# Reshaping a nanobody against aspartate 1-decarboxylase

A leucine sits beside two aspartates on a helical stretch of aspartate 1-decarboxylase, placing a greasy side chain next to negative charge. The starting nanobody was modelled across this patch, neighbouring strands and nearby loops. All structures and binding effects described here were predicted by computation, and none was measured in an experiment.

Target sequence: MKLHIFKSKIHRATVTNADLYYEGSITIDMDLVDLAGMMPNEKVQVVNNNNGARFETYIIRGKRGSGTIQLNGAAARLASIGDEIIIITYAEMEPEEAKDYKPTVVLVDKKNRPKKIFQLGEETTPEEAPSLEQRN

Starting nanobody: EVQLLESGGGEVQPGGSLRLSCAASGFTFSDAILHWYRQAPGKQREWVSTILPGGRIAYAESVKGRFTISRDNAKNTLYLQMSSLRAEDTAVYYCARVRISSWPSLVWGQGTLVTVKP

Co-folded model of the target and the binder:
Amino acid sequence: MKLHIFKSKIHRATVTNADLYYEGSITIDMDLVDLAGMMPNEKVQVVNNNNGARFETYIIRGKRGSGTIQLNGAAARLASIGDEIIIITYAEMEPEEAKDYKPTVVLVDKKNRPKKIFQLGEETTPEEAPSLEQRN
Amino acid sequence: EVQLLESGGGEVQPGGSLRLSCAASGFTFSDAILHWYRQAPGKQREWVSTILPGGRIAYAESVKGRFTISRDNAKNTLYLQMSSLRAEDTAVYYCARVRISSWPSLVWGQGTLVTVKP
Repeated sequence: MKLHIFKSKIHRATVTNADLYYEGSITIDMDLVDLAGMMPNEKVQVVNNNNGARFETYIIRGKRGSGTIQLNGAAARLASIGDEIIIITYAEMEPEEAKDYKPTVVLVDKKNRPKKIFQLGEETTPEEAPSLEQRN
Repeated sequence: EVQLLESGGGEVQPGGSLRLSCAASGFTFSDAILHWYRQAPGKQREWVSTILPGGRIAYAESVKGRFTISRDNAKNTLYLQMSSLRAEDTAVYYCARVRISSWPSLVWGQGTLVTVKP
């Protein structure tokens, strides 16, 4: 029996653009995609902290080092430029695989540059204070 | 198979400098995303810096401007040049790798101790 397990996320990213004239997708700086262990065409869940929207889309390649986080097509109506979002992936794992698996978190700054990169269970926010992850 | 061996740690005065090295084998070094992490006594491991295969670099805010990460693909070696060292930089320093084409997991070296004491 396979479980859907939290695999990785890009946390507190800033939406840099929206393009209604393109196919529904999310364009992500490929450096962030690589750091988060994601792939082009991979399905992601997006959570918008500014308006509460939750939706699914797929990754298309963004220019490396650009900090681009762009919502395309209908997804562009679910966020404004400057909104804070969480981009989340899941994986199907057998329970035995999942026991030792530790999700990767790429925390970014307002320009979408890596601020902190960790695996859950290896590093936490200082003193286990309630995190924005718990409030989301 | 995968081996990461840190070296270059030691005792240093505040304001001093050290260069850490991480000798790597068992994987294609030039394709790897490479990190430095550190762990102070009684604290959790924290991220210090990352270098991507294309050479792009990121630093934790606490070390930005004082530490420089680099890689030498010909020698399969990752470096951390540390300067302006402070007491809070005292920790065991680890190099780590992530493989892009696999489950996002970290493989760690054994660590090298850096002690900053007056």

Residues are numbered sequentially along each chain, not by an antibody scheme. Each mutant was built on the parent sequence, meaning the best nanobody up to that point.

## 1. Leu52→Asn

Leu52, in the binder's CDR2 loop, rested against target Asp31 and Leu35. With asparagine there, predicted affinity was far lower. The mutant could not be placed reliably on the target, perhaps because a small polar amide is a poor partner for the target's leucine.

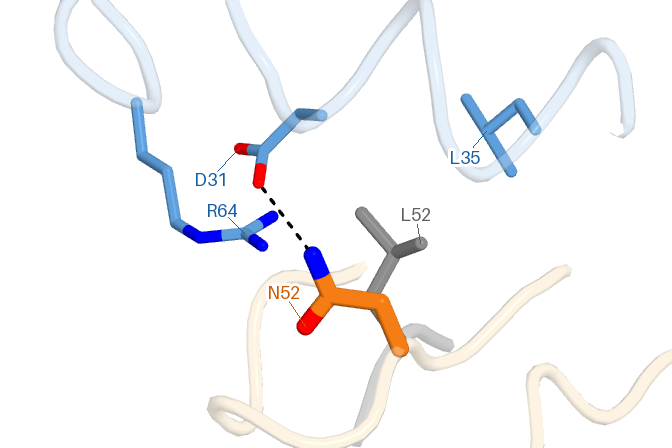
Leu52→Asn near target Asp31, Leu35 and Arg64, with the old side chain gray, the new one orange and target residues blue. In every panel, a dashed line is a polar contact in that particular model; the description keeps to bonds found in a majority of the models.

## 2. Ile33→Thr, Ser105→Ala and Leu106→Asp

Ile33 in CDR1 touched target Asp34 and Leu35, while in CDR3, Ser105 grazed target Gln119 and Leu106 lay against it. The mutant was far inferior by the score. No dependable binding geometry emerged. Losing two hydrophobic side chains is a plausible cause, though no substitution was isolated.

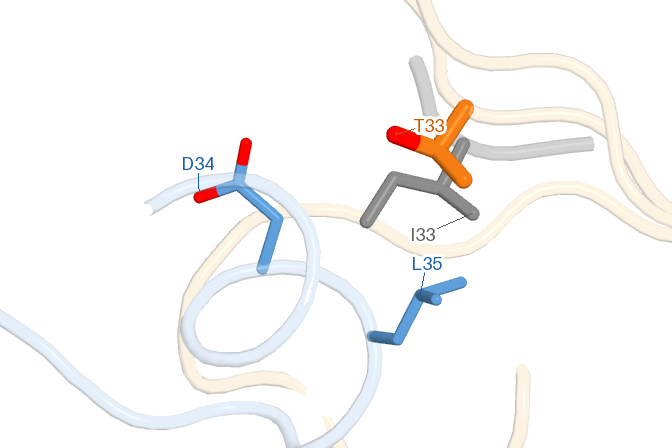
Ile33→Thr beside target Asp34 and Leu35.

## 3. Tyr59→Trp

Tyr59 in CDR2 had no lasting contact with the target. The tryptophan mutant was predicted to bind more tightly and became the parent sequence. Trp59 only brushed target Pro114, but the binder's framework residue Trp47 now also met that proline, so the benefit may have been indirect.

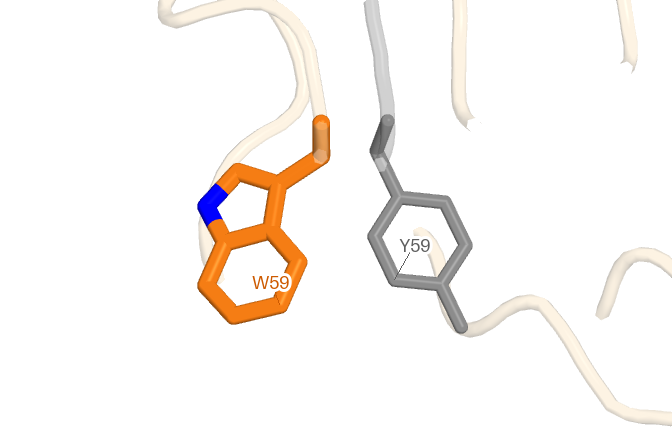
Tyr59→Trp, with no target residue near enough to draw.

## 4. Leu52→Ile

This substitution swapped the binder leucine lying on target Asp31 and Leu35 for its isomer. Predicted affinity was lower. Ile52 kept both partners and nearby CDR2 residues gained contacts, but framework Gln44 lost a hydrogen bond to the backbone of target Glu123. Branching closer to the backbone may have shifted how the nanobody sat.

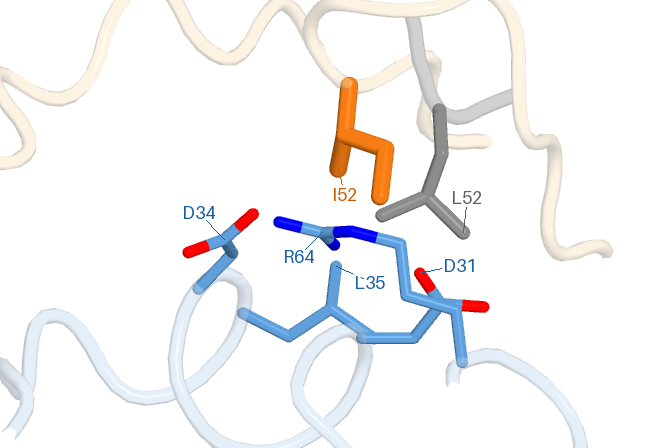
Leu52→Ile among target Asp31, Asp34, Leu35 and Arg64.

## 5. Ile33→Lys, Arg56→Lys and Ala58→Trp

Binder Ile33 contacted target Asp34 and Leu35. In CDR2, Arg56 formed a salt bridge with target Asp31 and touched Gly65, while Ala58 met target Pro114. The mutant was predicted to bind far more weakly. Its placement was uncertain, so charge beside the target's leucine and crowding by tryptophan remain only possible explanations.

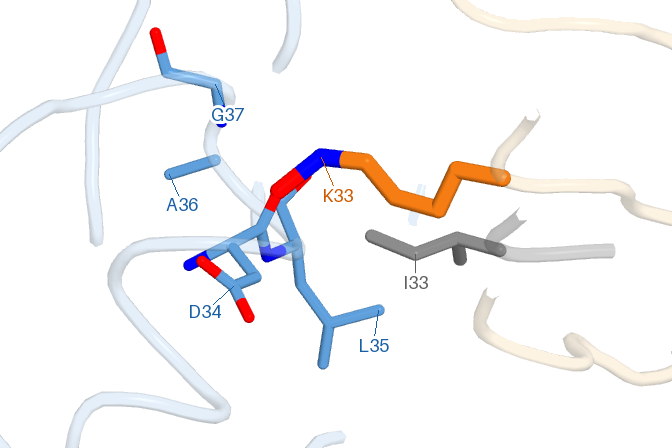
Ile33→Lys with target Asp34, Leu35, Ala36 and Gly37.

## 6. Ala58→Phe

The binder's small Ala58 reached only target Pro114. Phenylalanine was superior by the score and was carried forward. Its ring spanned target Asp31, Leu35 and Pro114, probably filling space between helix and loop. Nearby, binder Thr50 gained contact with target Leu35 as Ile33 lost it, and binder Arg56 left target Gly65 to lie against Asp31 and Arg64.

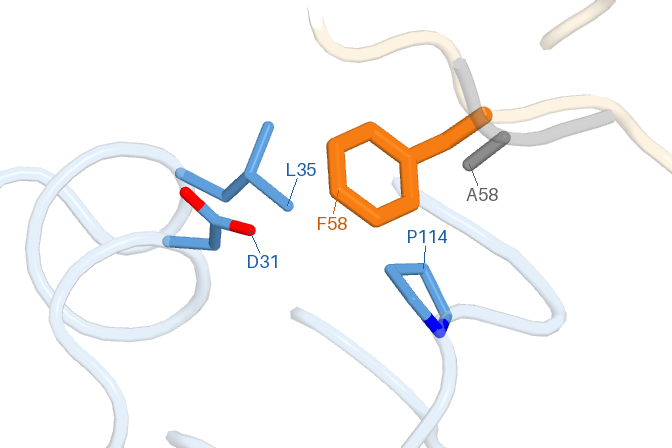
Ala58→Phe with target Asp31, Leu35 and Pro114.

## 7. Arg56→Lys, Phe58→Glu and Leu106→Phe

In the parent sequence, Arg56 paired with target Asp31, Phe58 bridged the target's helix and Pro114, and Leu106 touched target Gln119. Predicted affinity was lower for the mutant. Lys56 kept the salt bridge but approached the like charge of target Arg113, and Phe106 added contact with target Thr104. Glu58 paired with that arginine but lost the helix contacts, a loss that may have outweighed the gains.

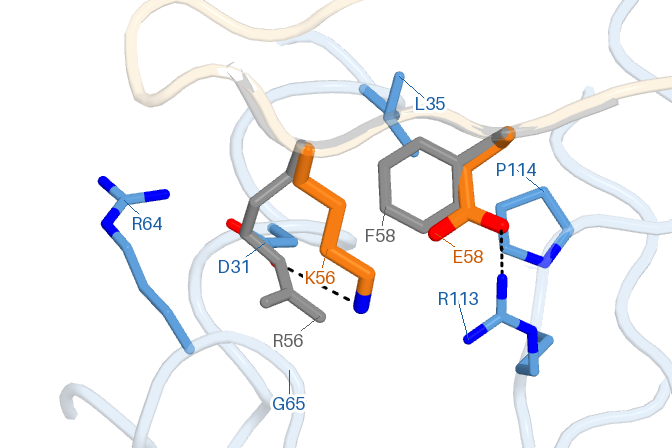
Arg56→Lys and Phe58→Glu near target Asp31, Leu35, Arg64, Arg113 and Pro114.

## 8. Ser102→Tyr

Ser102 in CDR3 made no consistent target contact. Tyrosine left predicted affinity about the same, and the parent sequence stood. The new residue only skimmed target Lys7, apparently too lightly to matter.

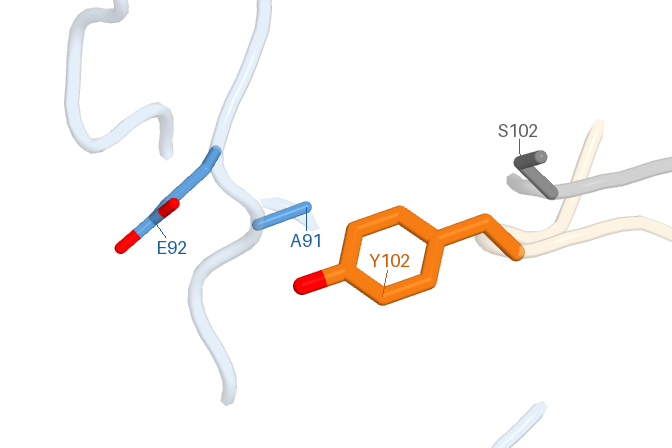
Ser102→Tyr near target Ala91 and Glu92.

## 9. Trp103→Met

Trp103 in CDR3 lay across target Lys7, Ala91, Met93, Glu97 and Tyr101. The mutant was about level by the score and was not kept. Methionine still reached target Met93, Glu97 and Tyr101, suggesting that the ring's additional contacts contributed little.

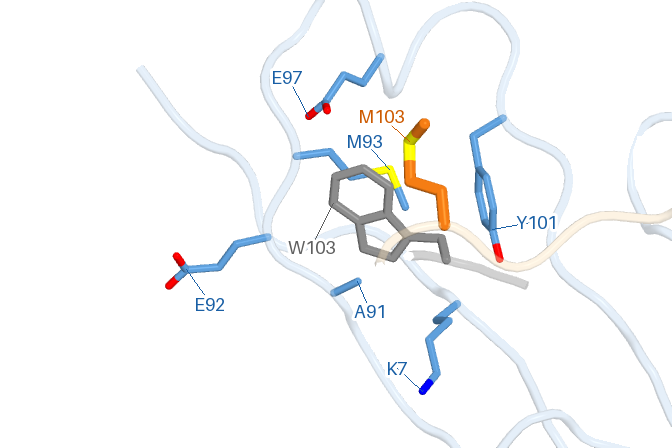
Trp103→Met among target Lys7, Ala91, Met93, Glu97 and Tyr101.

## 10. Ser105→Lys

Binder Ser105 made glancing contact with target Gln119. The lysine mutant was predicted to bind about as tightly and was set aside. Lys105 found no stable partner, so its charge probably had little to act on.

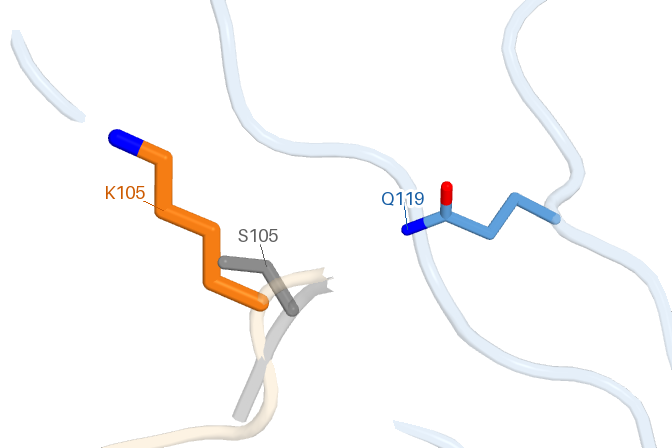
Ser105→Lys beside target Gln119.

## 11. Ser105→Thr

The same serine, at the edge of target Gln119, next gained a methyl group. Predicted affinity was essentially unchanged, and serine stayed. Thr105 leaned on target Tyr101 without evident benefit, as might be expected at a peripheral position.

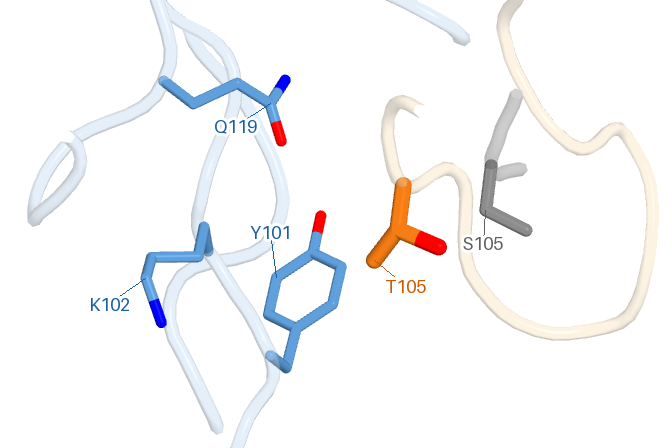
Ser105→Thr with target Tyr101, Lys102 and Gln119.

## 12. Trp59→Pro

Binder Trp59 lightly touched target Pro114. Proline was comparable by the score, and tryptophan was retained. Pro59 had no persistent target contact, which suggests that the earlier gain at this position did not depend on the indole ring touching the target.

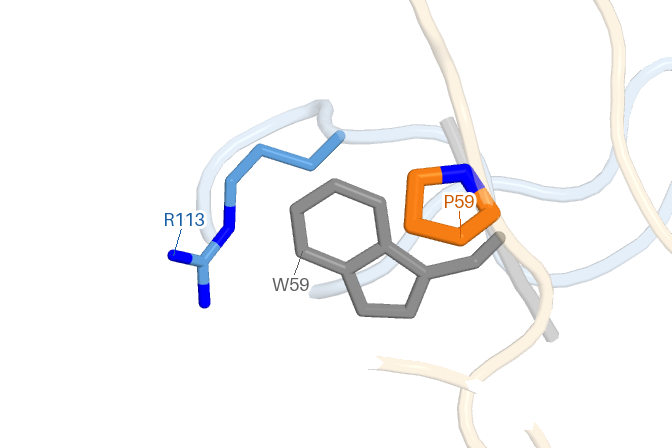
Trp59→Pro near target Arg113.

## 13. Arg56→Ser

Binder Arg56 lay along target Asp31 and Arg64, forming a salt bridge with the aspartate. Predicted affinity stayed about the same with serine, which was not adopted. Ser56 hydrogen-bonded to target Asp31, so a neutral donor seemed adequate. Exposed salt bridges often yield little because water competes for both charges.

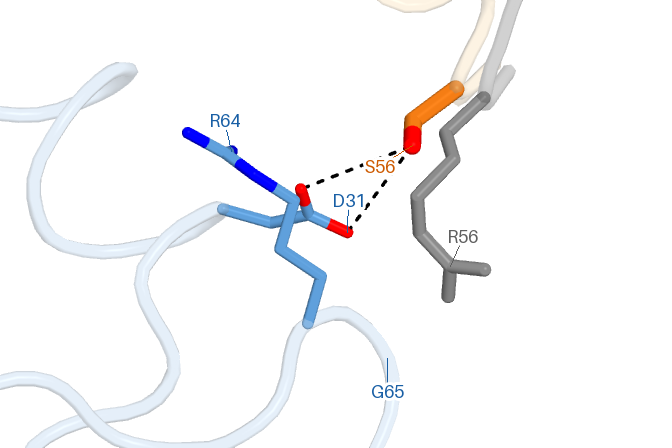
Arg56→Ser with target Asp31, Arg64 and Gly65.

## 14. Trp103→Gly

This substitution removed the whole binder side chain covering target Lys7, Ala91, Met93, Glu97 and Tyr101. The mutant roughly matched the parent sequence by the score and did not replace it. Gly103 merely grazed target Lys7 and Tyr101, implying that tryptophan's broad footprint brought little net benefit.

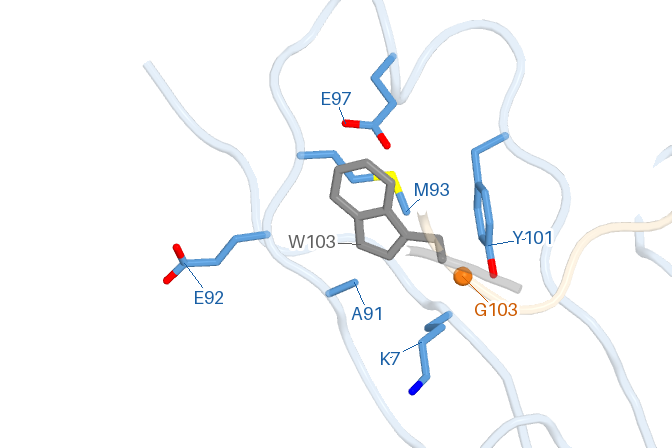
Trp103→Gly among target Lys7, Ala91, Met93, Glu97 and Tyr101.

## 15. Ser101→Arg, Ser102→Tyr and Trp103→Asn

Neither CDR3 serine held a steady contact, while Trp103 covered the target patch around Met93 and Tyr101. The mutant was predicted to bind more tightly, and all three substitutions entered the parent sequence.

Arg101 formed a salt bridge with target Asp34. Tyr102 made a backbone hydrogen bond to target Lys7 and rested on Met39, and Asn103 hydrogen-bonded to target Tyr101. Binder Pro104 gained contact with target Ala36 and a backbone hydrogen bond to target Thr104. Since Tyr102 alone had been neutral, the loop may have resettled as a unit, but no single substitution can take the credit.

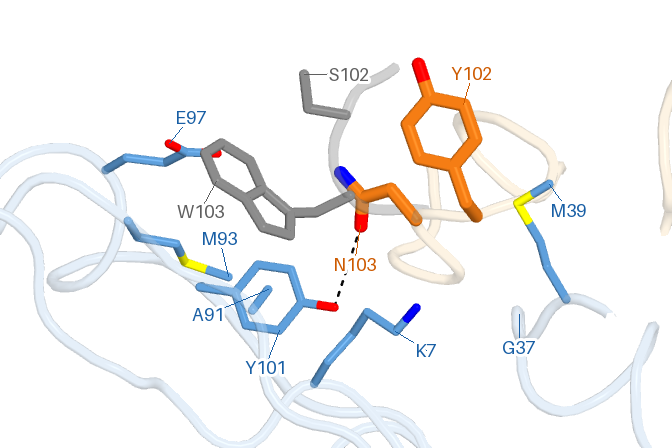
Trp103→Asn and Ser102→Tyr near target Lys7, Met39, Met93 and Tyr101.

## 16. Leu52→His

Binder Leu52 now touched target Asp31, Asp34 and Leu35. Histidine was inferior by the score. It kept the latter two partners but lost Asp31, and its flat, polar ring probably fitted the helix less well than leucine did.

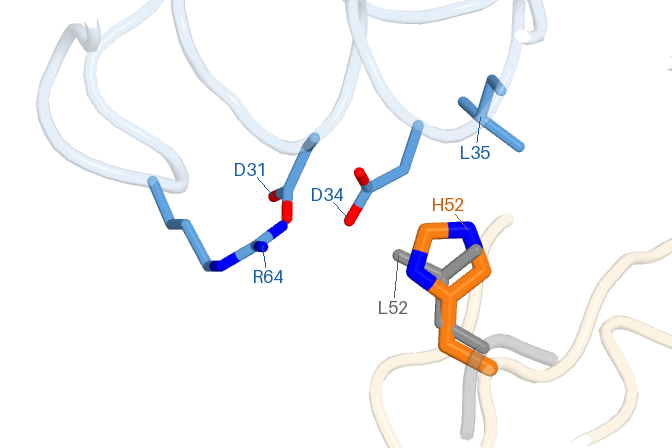
Leu52→His among target Asp31, Asp34, Leu35 and Arg64.

## 17. Leu52→Lys, Arg56→His and Arg101→Tyr

Binder Leu52 sat on the helix, while Arg56 and Arg101 paired with target Asp31 and Asp34, respectively. Predicted affinity was far lower for this mutant. Lys52 formed salt bridges with both aspartates but lost target Leu35 and approached the positive target Arg64. Binder Thr50 also lost that leucine. His56 hydrogen-bonded to target Asp31, and the binder's new Tyr101 met target Met39, with the former salt bridge gone. The new charge pairs apparently could not offset these combined losses.

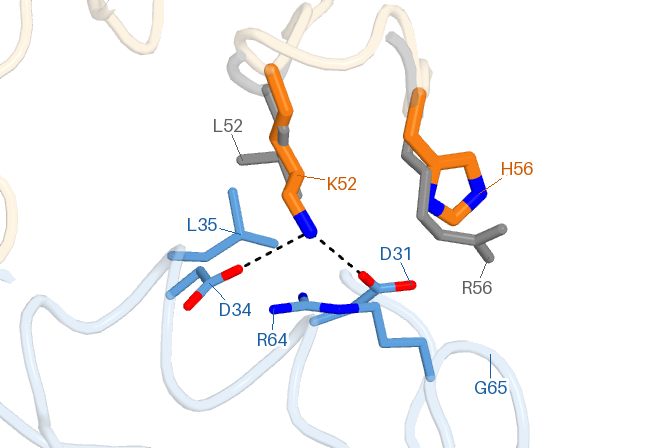
Leu52→Lys and Arg56→His near target Asp31, Asp34, Leu35 and Arg64.

## 18. Leu52→Val, Phe58→Val and Tyr102→Trp

Binder Leu52 and Phe58 both covered target Asp31 and Leu35, and Tyr102 engaged target Lys7 and Met39. The mutant was predicted to bind much more weakly. Trp102 preserved the tyrosine's contacts, but Val52 lost steady contact and Val58 reached only target Pro114. The valines were probably too short to cover the helix.

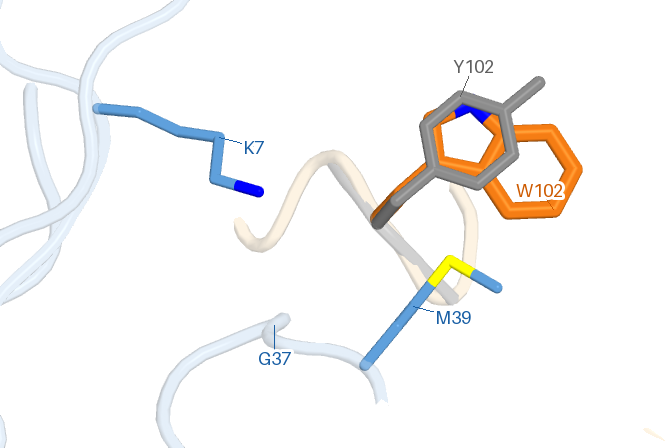
Tyr102→Trp with target Lys7, Gly37 and Met39.

## What this target wants from a binder

Mutant 15 was the best design overall, carrying Ala58→Phe, Tyr59→Trp, Ser101→Arg, Ser102→Tyr and Trp103→Asn. Its predicted affinity was far higher than that of the start, and its interface was modelled with confidence.

Final nanobody: EVQLLESGGGEVQPGGSLRLSCAASGFTFSDAILHWYRQAPGKQREWVSTILPGGRIFWAESVKGRFTISRDNAKNTLYLQMSSLRAEDTAVYYCARVRIRYNPSLVWGQGTLVTVKP

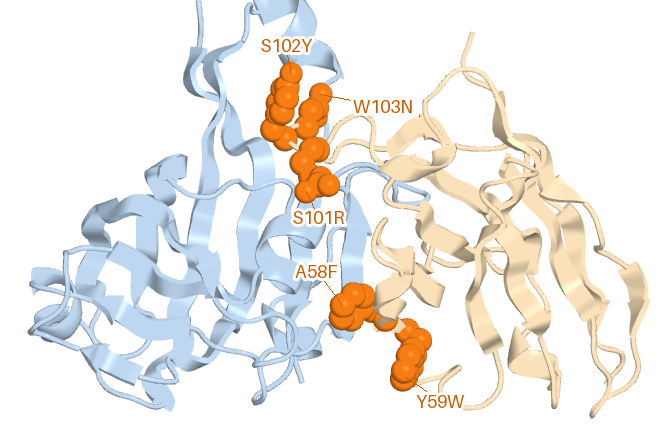
The final complex, with the target pale blue, the binder pale orange and side chains that differ from the start as orange spheres.

The predictions favor hydrophobic cover for the helix around target Leu35. Leucine at binder position 52 outperformed each single replacement, and phenylalanine at 58 linked the helix to target Pro114. Polar partners suited the adjacent acids: arginine or serine at binder 56 for target Asp31, and arginine at binder 101 for target Asp34, the latter favored together with Tyr102 and Asn103 in CDR3.

Framework Tyr37 and Trp47 held the target strand around Ile117, and binder Pro104 made backbone hydrogen bonds to target Thr104 and Gln119, although these binder positions were never varied. Binder positions 103 and 105 tolerated varied side chains, and 59 accepted proline about as well as tryptophan.

The predictions argue against polar or β-branched residues at binder position 52. Combinations that removed Phe58, or made Ile33 polar, also fared poorly, though individual effects there remain unresolved. Above all, the predictions discourage giving up hydrophobic contact with the helix in exchange for extra salt bridges.